# Nanobody design against a bacterial CENP-V/GFA domain-containing protein

The target is a bacterial CENP-V/GFA domain-containing protein.

Target sequence: MSEIQGSCLCGSVNLSTAKINPHIAACHCNMCRKWGGGALLGVECNDDISFSGEENIAVYQSSQWAERGFCKQCGSHLFYRLKENNHYFIPAGIFDQSEDLLFDLQVFIEEKPEYYSFANQTKNLTGEELLAQFSSDRSQ

Starting nanobody, numbered sequentially along the chain: QLQLVESGGGLVQAGGSLRLSCTASGSTDIMGWFRQGPGKEREFVAYIWSVGGVTYYADSVKGRFTISRDNAKNTLYLQMNSLKSEDTAVYYCAAGDPFPPLLVVWGKGTRVTVSS

The two are predicted to dock like this:
């Protein structure tokens, strides 16, 4: 069983993981589009990620809970991370292997600009729908 | 760990205005308001992002309600104008971050009563 590997554009930062969730979600939210110039096509990594070249990672602290990492040499966007549970969302293009990835979810679909559309058949969720889901889960 | 405290609810006459506040114990990427009227399911009111002031509203409140936030104070606001009796509800503040599973925290709510 081989590790799944990726790197920034210049090679200064490398990452590997034993397993990823093979589902790609596109996030159309305002913050993701400002950060990367388009939807963030992210892959969730539930297992620990190993980084090398960590001294070349710069971090933007977007909230008390979350940060966005990028290579300070080449600017490649490496992750969005939820700090409390160490949950990573990695741009799919960072990984060297893409053949098993399935694009099946779009979130904050109401924020998607009209100048693009994906042809993929996906489940599409609004921000309202996402926020409401957690209201149900948090009633306890 | 994040805590949200709403305030500003009360009794108001139809056609009047109220401003709700929600203070968060820390910064978040997205904040919003939901409400639950008597005998009704909880419904979305509005949300706002921490960057750019980008906002989204339910159709039932567009043009009457304005959501805003002060990031330096970690405070969310809802300015409610031209209030109607159907706006009577407990209003809940929510805060979270954008990726599934969406991490969302809720406040205890503040009651708004609109009388005719």
């Amino acid at each position: 069983m081989s590790e799944i590997q990726g790197s920034c554009l210049c090679g200064s930062v490398n990452l590997s993981t034993a397993k990823i969730n093979p589902h790609i979600a596109a996030c159309h939210c305002n913050m993701c589009r400002k950060w990367g110039g388009g939807a963030l096509l992210g892959v969730e990594c539930n297992d620990d990620i190993s980084f090398s070249g960590e001294e070349n990672i710069a971090v933007y602290q977007s909230s008390q809970w979350a940060e966005r990492g990028f290579c300070k040499q080449c600017g490649s966007h490496l992750f969005y991370r939820l700090k409390e549970n160490n949950h990573y969302f990695i741009p799919a293009g960072i990984f060297d292997q893409s053949e098993d990835l399935l694009f099946d979810l779009q979130v904050f679909i109401e924020e998607k600009p009209e100048y693009y559309s994906f042809a993929n058949q996906t489940k599409n969720l609004t921000g309202e729908e996402l926020l409401a889901q957690f209201s149900s889960d948090r009633s306890q | 760990q994040l805590q949200l405290v709403e305030s500003g609810g009360g009794l108001v006459q139809a056609g009047g205005s109220l401003r709700l506040s929600c203070t968060a114990s820390g910064s978040t990427d997205i904040m919003g308001w939901f409400r639950q009227g008597p005998g009704k399911e909880r419904e979305f009111v509005a949300y706002i992002w921490s960057v750019g002031g980008v906002t989204y509203y339910a159709d039932s409140v567009k043009g009457r309600f304005t959501i805003s936030r002060d990031n330096a104070k970690n405070t969310l606001y809802l300015q409610m104008n031209s209030l109607k009796s159907e706006d009577t509800a407990v209003y809940y503040c929510a805060a979270g971050d954008p990726f599934p599973p969406l991490l969302v925290v809720w406040g205890k709510g503040t009651r708004v009563t609109v009388s005719s």

All structures and binding outcomes described here are computed rather than measured.

## Trial 1: G26Q and W49S

The G26Q/W49S variant is predicted to reduce affinity greatly. In the reference, here the starting design, binder W49 lies against target C29, N30, M31, F108 and E111 and hydrogen-bonds to E111, whereas G26 only grazes target Q64. The variant cannot be placed reliably on the target. Loss of the large indole is a plausible cause, although neither replacement is isolated.

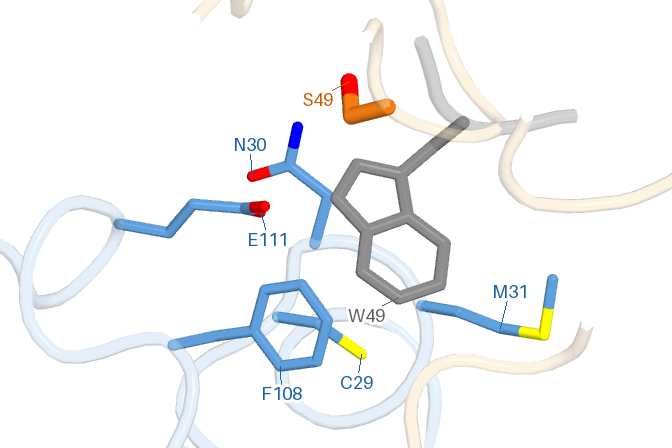
W49S beside target C29, N30, M31, F108 and E111, with the old side chain gray, the new one orange and target residues blue. These views use one predicted model apiece and draw its polar contacts as dashes; the discussion ignores those that don't recur across predictions.

## Trial 2: G96F and F99I

With G96F and F99I, predicted binding is far looser than in the reference. Binder F99 normally sits among target C27, C32, L40, Y80 and F89, while G96 brushes target W65. The replacements reshape a hydrophobic contact and add bulk where there was no side chain. No dependable complex emerges to show which matters.

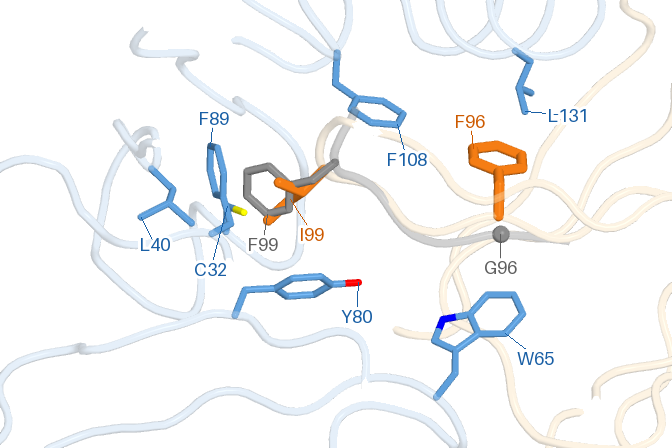
F99I and G96F with target C32, L40, W65, Y80 and F89.

## Trial 3: Y47M and F99I

Y47M and F99I are expected to leave the binder holding the target much less tightly. In the reference, binder Y47 contacts target F108, G127 and L131 and hydrogen-bonds to E110 and E111. Methionine offers neither the ring nor the hydroxyl, which may contribute, but the variant's binding mode is uncertain and F99I confounds the comparison.

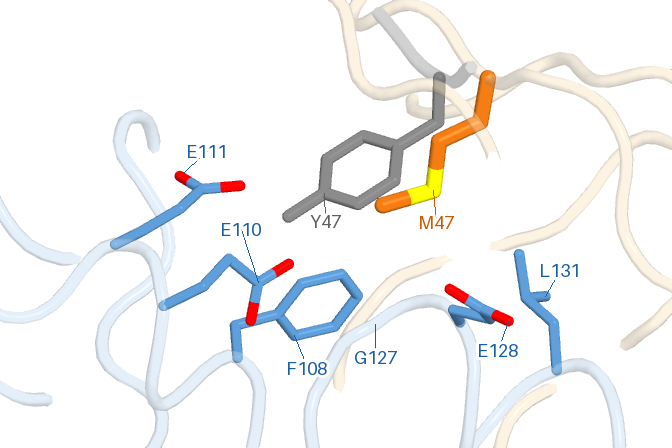
Y47M with target F108, E110, E111, G127 and L131.

## Trial 4: L103I and V105A

In the presence of L103I and V105A, modelled binding appears unaffected, and the reference stands. Both binder positions give up target W65: I103 meets target L82 instead, and A105 has no stable partner. Binder D97 gains target A66 but loses L82 and its hydrogen bond to Y80. These two W65 contacts seem dispensable, or at least replaceable.

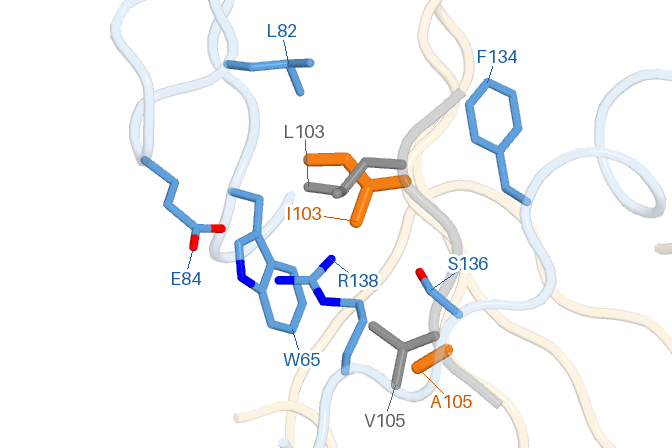
L103I and V105A with target W65, L82, E84 and F134.

## Trial 5: Y56R and V104K

With Y56R and V104K, the predicted association deteriorates. Binder Y56 rests against target E110 and E111; R56 hydrogen-bonds to the E110 backbone but loses E111, forming no salt bridge despite its charge. K104 forfeits the valine's packing against target L131 and its backbone hydrogen bond to R138. The bond from binder D97 to target Y80 also disappears. Either replacement could be responsible.

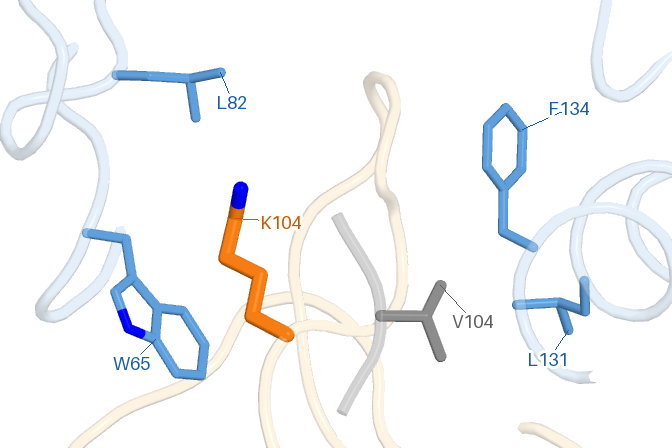
V104K with target W65, L82, L131 and F134.

## Trial 6: G96L and F99W

The G96L/F99W pair is computed to be strongly affinity-reducing, and yields no trustworthy bound arrangement. Tryptophan may crowd the pocket of target C27, C32, L40, Y80 and F89 that holds binder F99. Alternatively, the binder loop may need the small size or backbone freedom of G96, which would also fit trial 2.

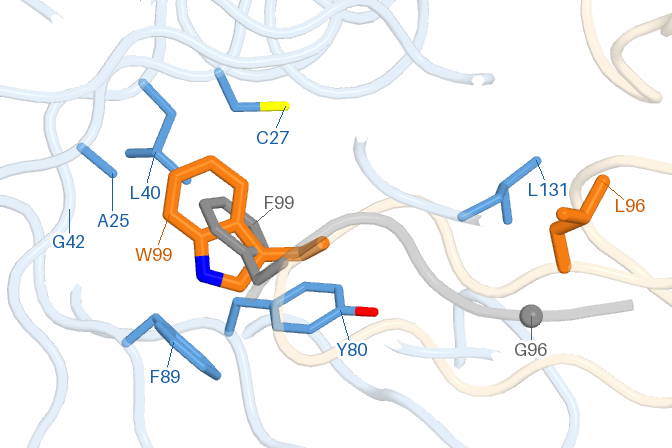
F99W and G96L with target A25, C27, L40, Y80 and F89.

## Trial 7: V51D and V54N

In predicted binding, V51D with V54N is about level with the reference, which is retained. Binder D51 still hydrogen-bonds to target N30 but lacks the valine's contacts with M31 and K34, while N54 stays against N30. Binder D29 takes over from D97 in bonding to target Y80. This part of the interface apparently tolerates polar side chains.

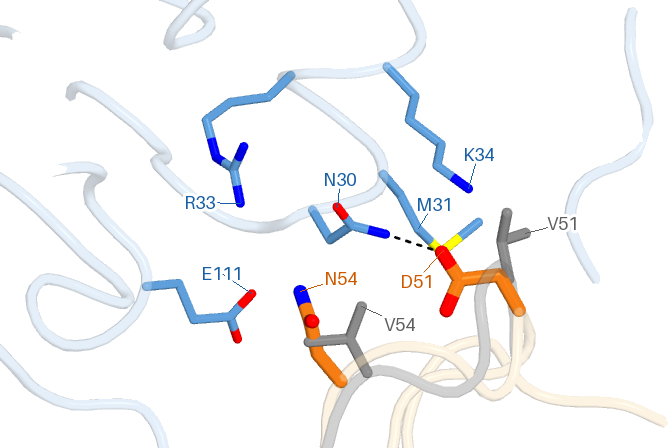
V51D and V54N with target N30, M31, R33 and K34.

## Trial 8: S27D and Y56H

S27D and Y56H are predicted to leave the binder less tightly bound. Binder S27 hydrogen-bonds to the backbone of target Q64, a residue that D27 hardly reaches. H56 keeps target E110 but loses E111. Hydrogen bonds from binder D29 to target S62 and from D97 to target Y80 also vanish, so the cost may be spread across several sites.

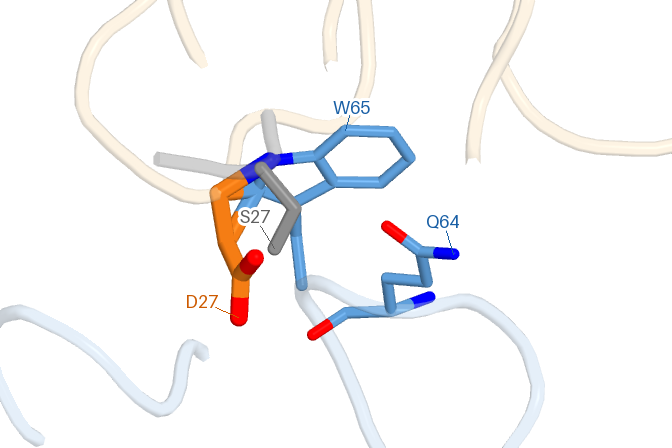
S27D with target Q64 and W65, the old binder superposed on the new pose.

## Trial 9: Y47L and W49Y

In the presence of Y47L and W49Y, computed binding appears sharply diminished. Binder Y47 and W49 both contact target F108 and hydrogen-bond to E111 in the reference. Leucine's side chain cannot form that bond, and tyrosine positions its donor differently from tryptophan. Disruption of this shared anchor is only an inference, since the variant has no well-defined placement.

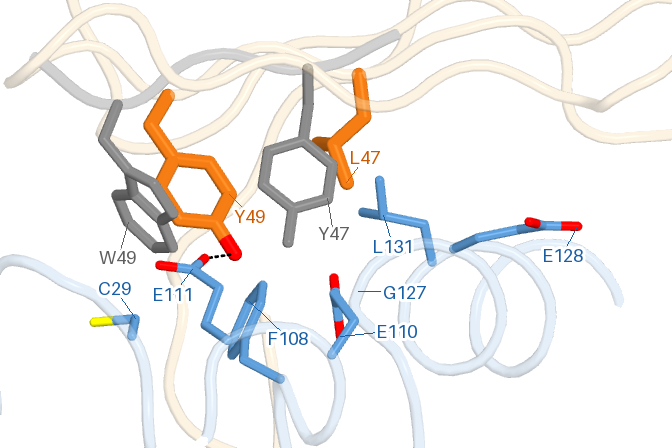
W49Y and Y47L with target C29, F108, E110, E111 and L131.

## Trial 10: S27N and D97Y

With S27N and D97Y, association seems to weaken in the modelled complex. Binder N27 merely skims target Q64 and W65, without the serine's hydrogen bonds. Y97 retains target W65 and L82 but loses the bond to Y80, and binder D29 switches its hydrogen bond from target S62 to Y80. Lost polar contacts at either replaced position could explain the decline.

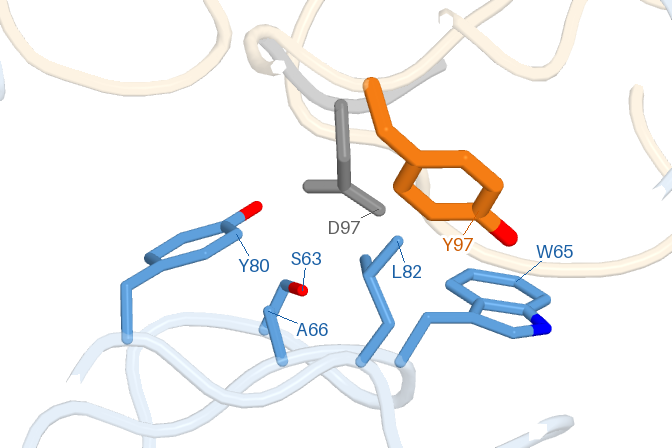
D97Y with target S63, W65, A66, Y80 and L82.

## Trial 11: S50T and Y56F

The S50T/Y56F variant is predicted to lower affinity. Binder F56 preserves packing against target E110 and E111, and T50 loses only a marginal contact with target M31. Elsewhere, binder D29 loses its bond to target S62, and V51 parts from target K34. The local contacts do not clearly explain the result, although every pair that replaces Y56 has fared worse.

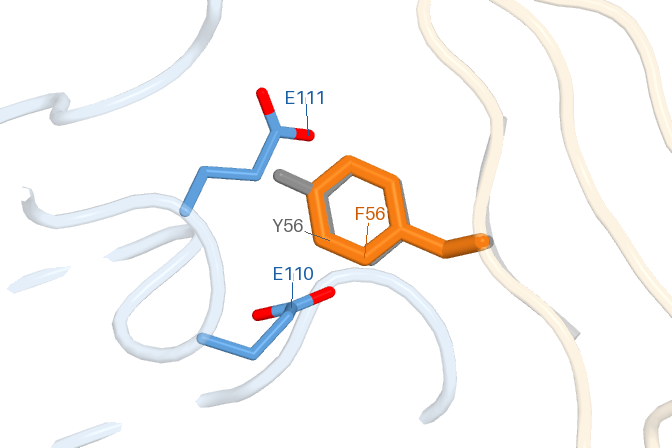
Y56F with target E110 and E111.

## Trial 12: T28A and P98G

With T28A and P98G, predicted binding is tighter than in the reference. Binder T28 only grazes target S63, whereas A28 settles against W65. G98 trades the proline's packing against target Y80 and F108 for a backbone hydrogen bond to Y80. Glycine supplies an amide hydrogen and flexibility that proline lacks, which may help seat the loop, though A28 could also contribute. This variant becomes the reference.

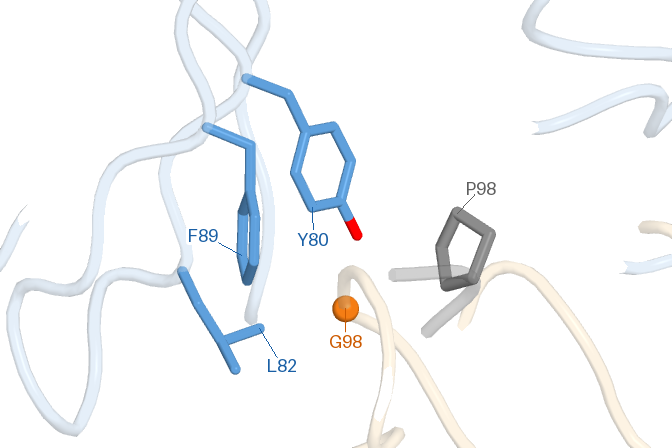
P98G with target Y80, L82 and F89, the old binder superposed on the new pose.

## Trial 13: D97Y and F99T

D97Y and F99T are expected to leave the binder far less tightly bound, and neither is kept. Binder Y97 contacts target W65 and L82 but lacks the hydrogen bond that D97 now makes to S63. T99 reaches only target C27 and C32, whereas F99 spans A25, C27, L40, G42 and F89. A polar side chain may suit this hydrophobic pocket poorly, but D97Y also accompanies the decline in trial 10.

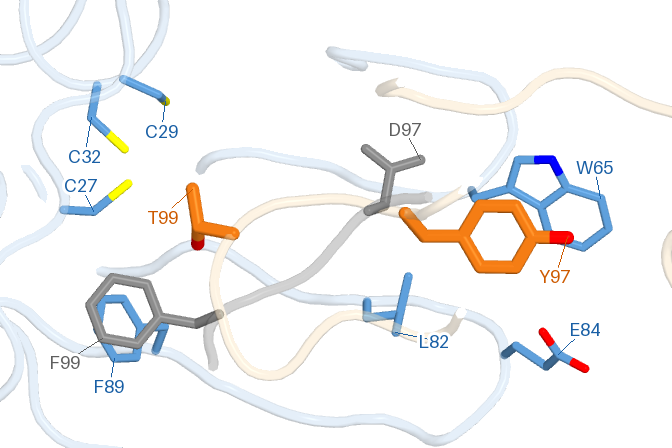
F99T and D97Y with target C27, C32, W65, L82 and F89.

## Trial 14: W49R and F99P

In the presence of W49R and F99P, modelled binding appears enhanced. Binder R49 keeps target C29 and F108, loses M31, and turns the hydrogen bond with E111 into a salt bridge. P99 contacts target C27, C32, Y80 and F89, giving up A25, L40 and G42, while binder P100 and P101 gain target E44. Charge pairing and a reseated loop may both help. Both replacements enter the reference.

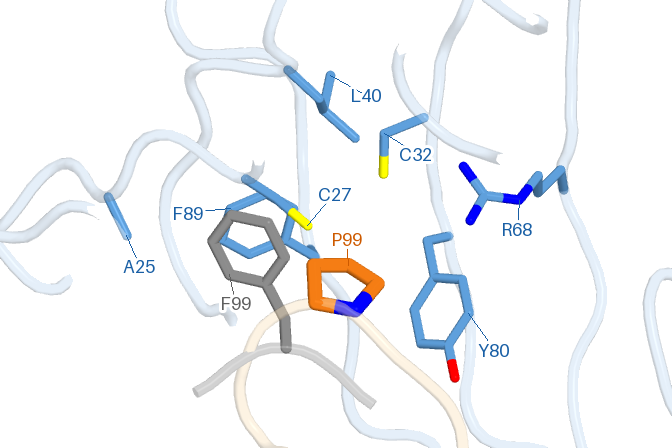
F99P with target A25, C27, C32, L40, Y80 and F89.

## Trial 15: P99I and P101G

With P99I and P101G, the predicted association improves, and both are kept. Binder I99 retains target C27, Y80 and F89 but not C32. G101 gives up the proline's contacts with target E44 and H87 and only brushes L130 and F134. The gains lie elsewhere: binder R49 meets target N30, and V51 adds a backbone hydrogen bond to N30 and packing against M31. A more flexible loop may permit this adjustment. I99 also occurs in trials 2 and 3, so those losses probably reflect the accompanying replacements or the earlier sequence context.

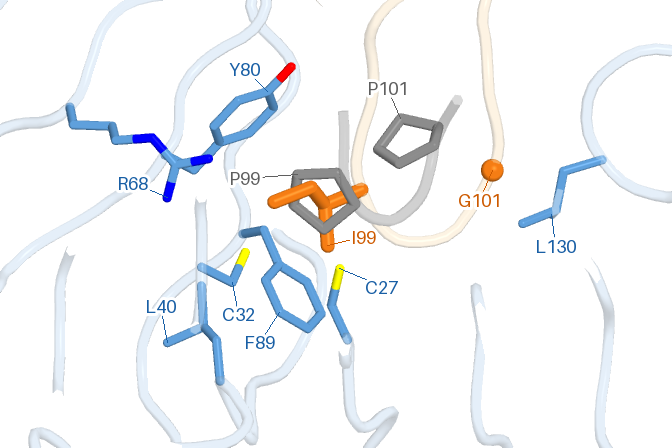
P99I and P101G with target C27, C32, Y80, F89 and L130.

## Final design and target preferences

The best design is that of trial 15, which carries T28A, W49R, P98G, F99I and P101G. It is predicted to bind far better than the starting nanobody, with a confidently modelled interface.

Final sequence: QLQLVESGGGLVQAGGSLRLSCTASGSADIMGWFRQGPGKEREFVAYIRSVGGVTYYADSVKGRFTISRDNAKNTLYLQMNSLKSEDTAVYYCAAGDGIPGLLVVWGKGTRVTVSS

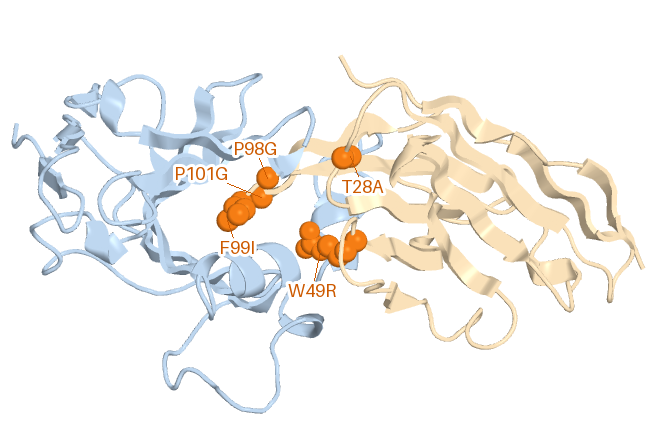
The final complex, with the target pale blue, the binder pale orange and side chains that differ from the start as orange spheres.

At target F108, E110 and E111, the predictions favor side chains that combine packing with polar groups: tyrosine at binder positions 47 and 56, and arginine at 49 to pair with E111. Nonpolar binder residues I30, F34, L102 and V104 cover target L131. Around target S63, Q64, W65 and Y80, the favored design keeps the short hydrogen-bonding residues S27 and D97.

The pocket at target C27, Y80 and F89 appears to prefer a nonpolar residue at binder position 99, with phenylalanine, proline or isoleucine serving according to context. The best loop has glycine at 96, 98 and 101, while positions 51, 54, 103 and 105 tolerate the replacements tried.

The predictions disfavor variants with bulk at 96, tyrosine at 97, threonine or tryptophan at 99, serine or tyrosine at 49, lysine at 104, or loss of S27, Y47 or Y56. Because every replacement is tested in a pair, these single-position preferences remain inferences.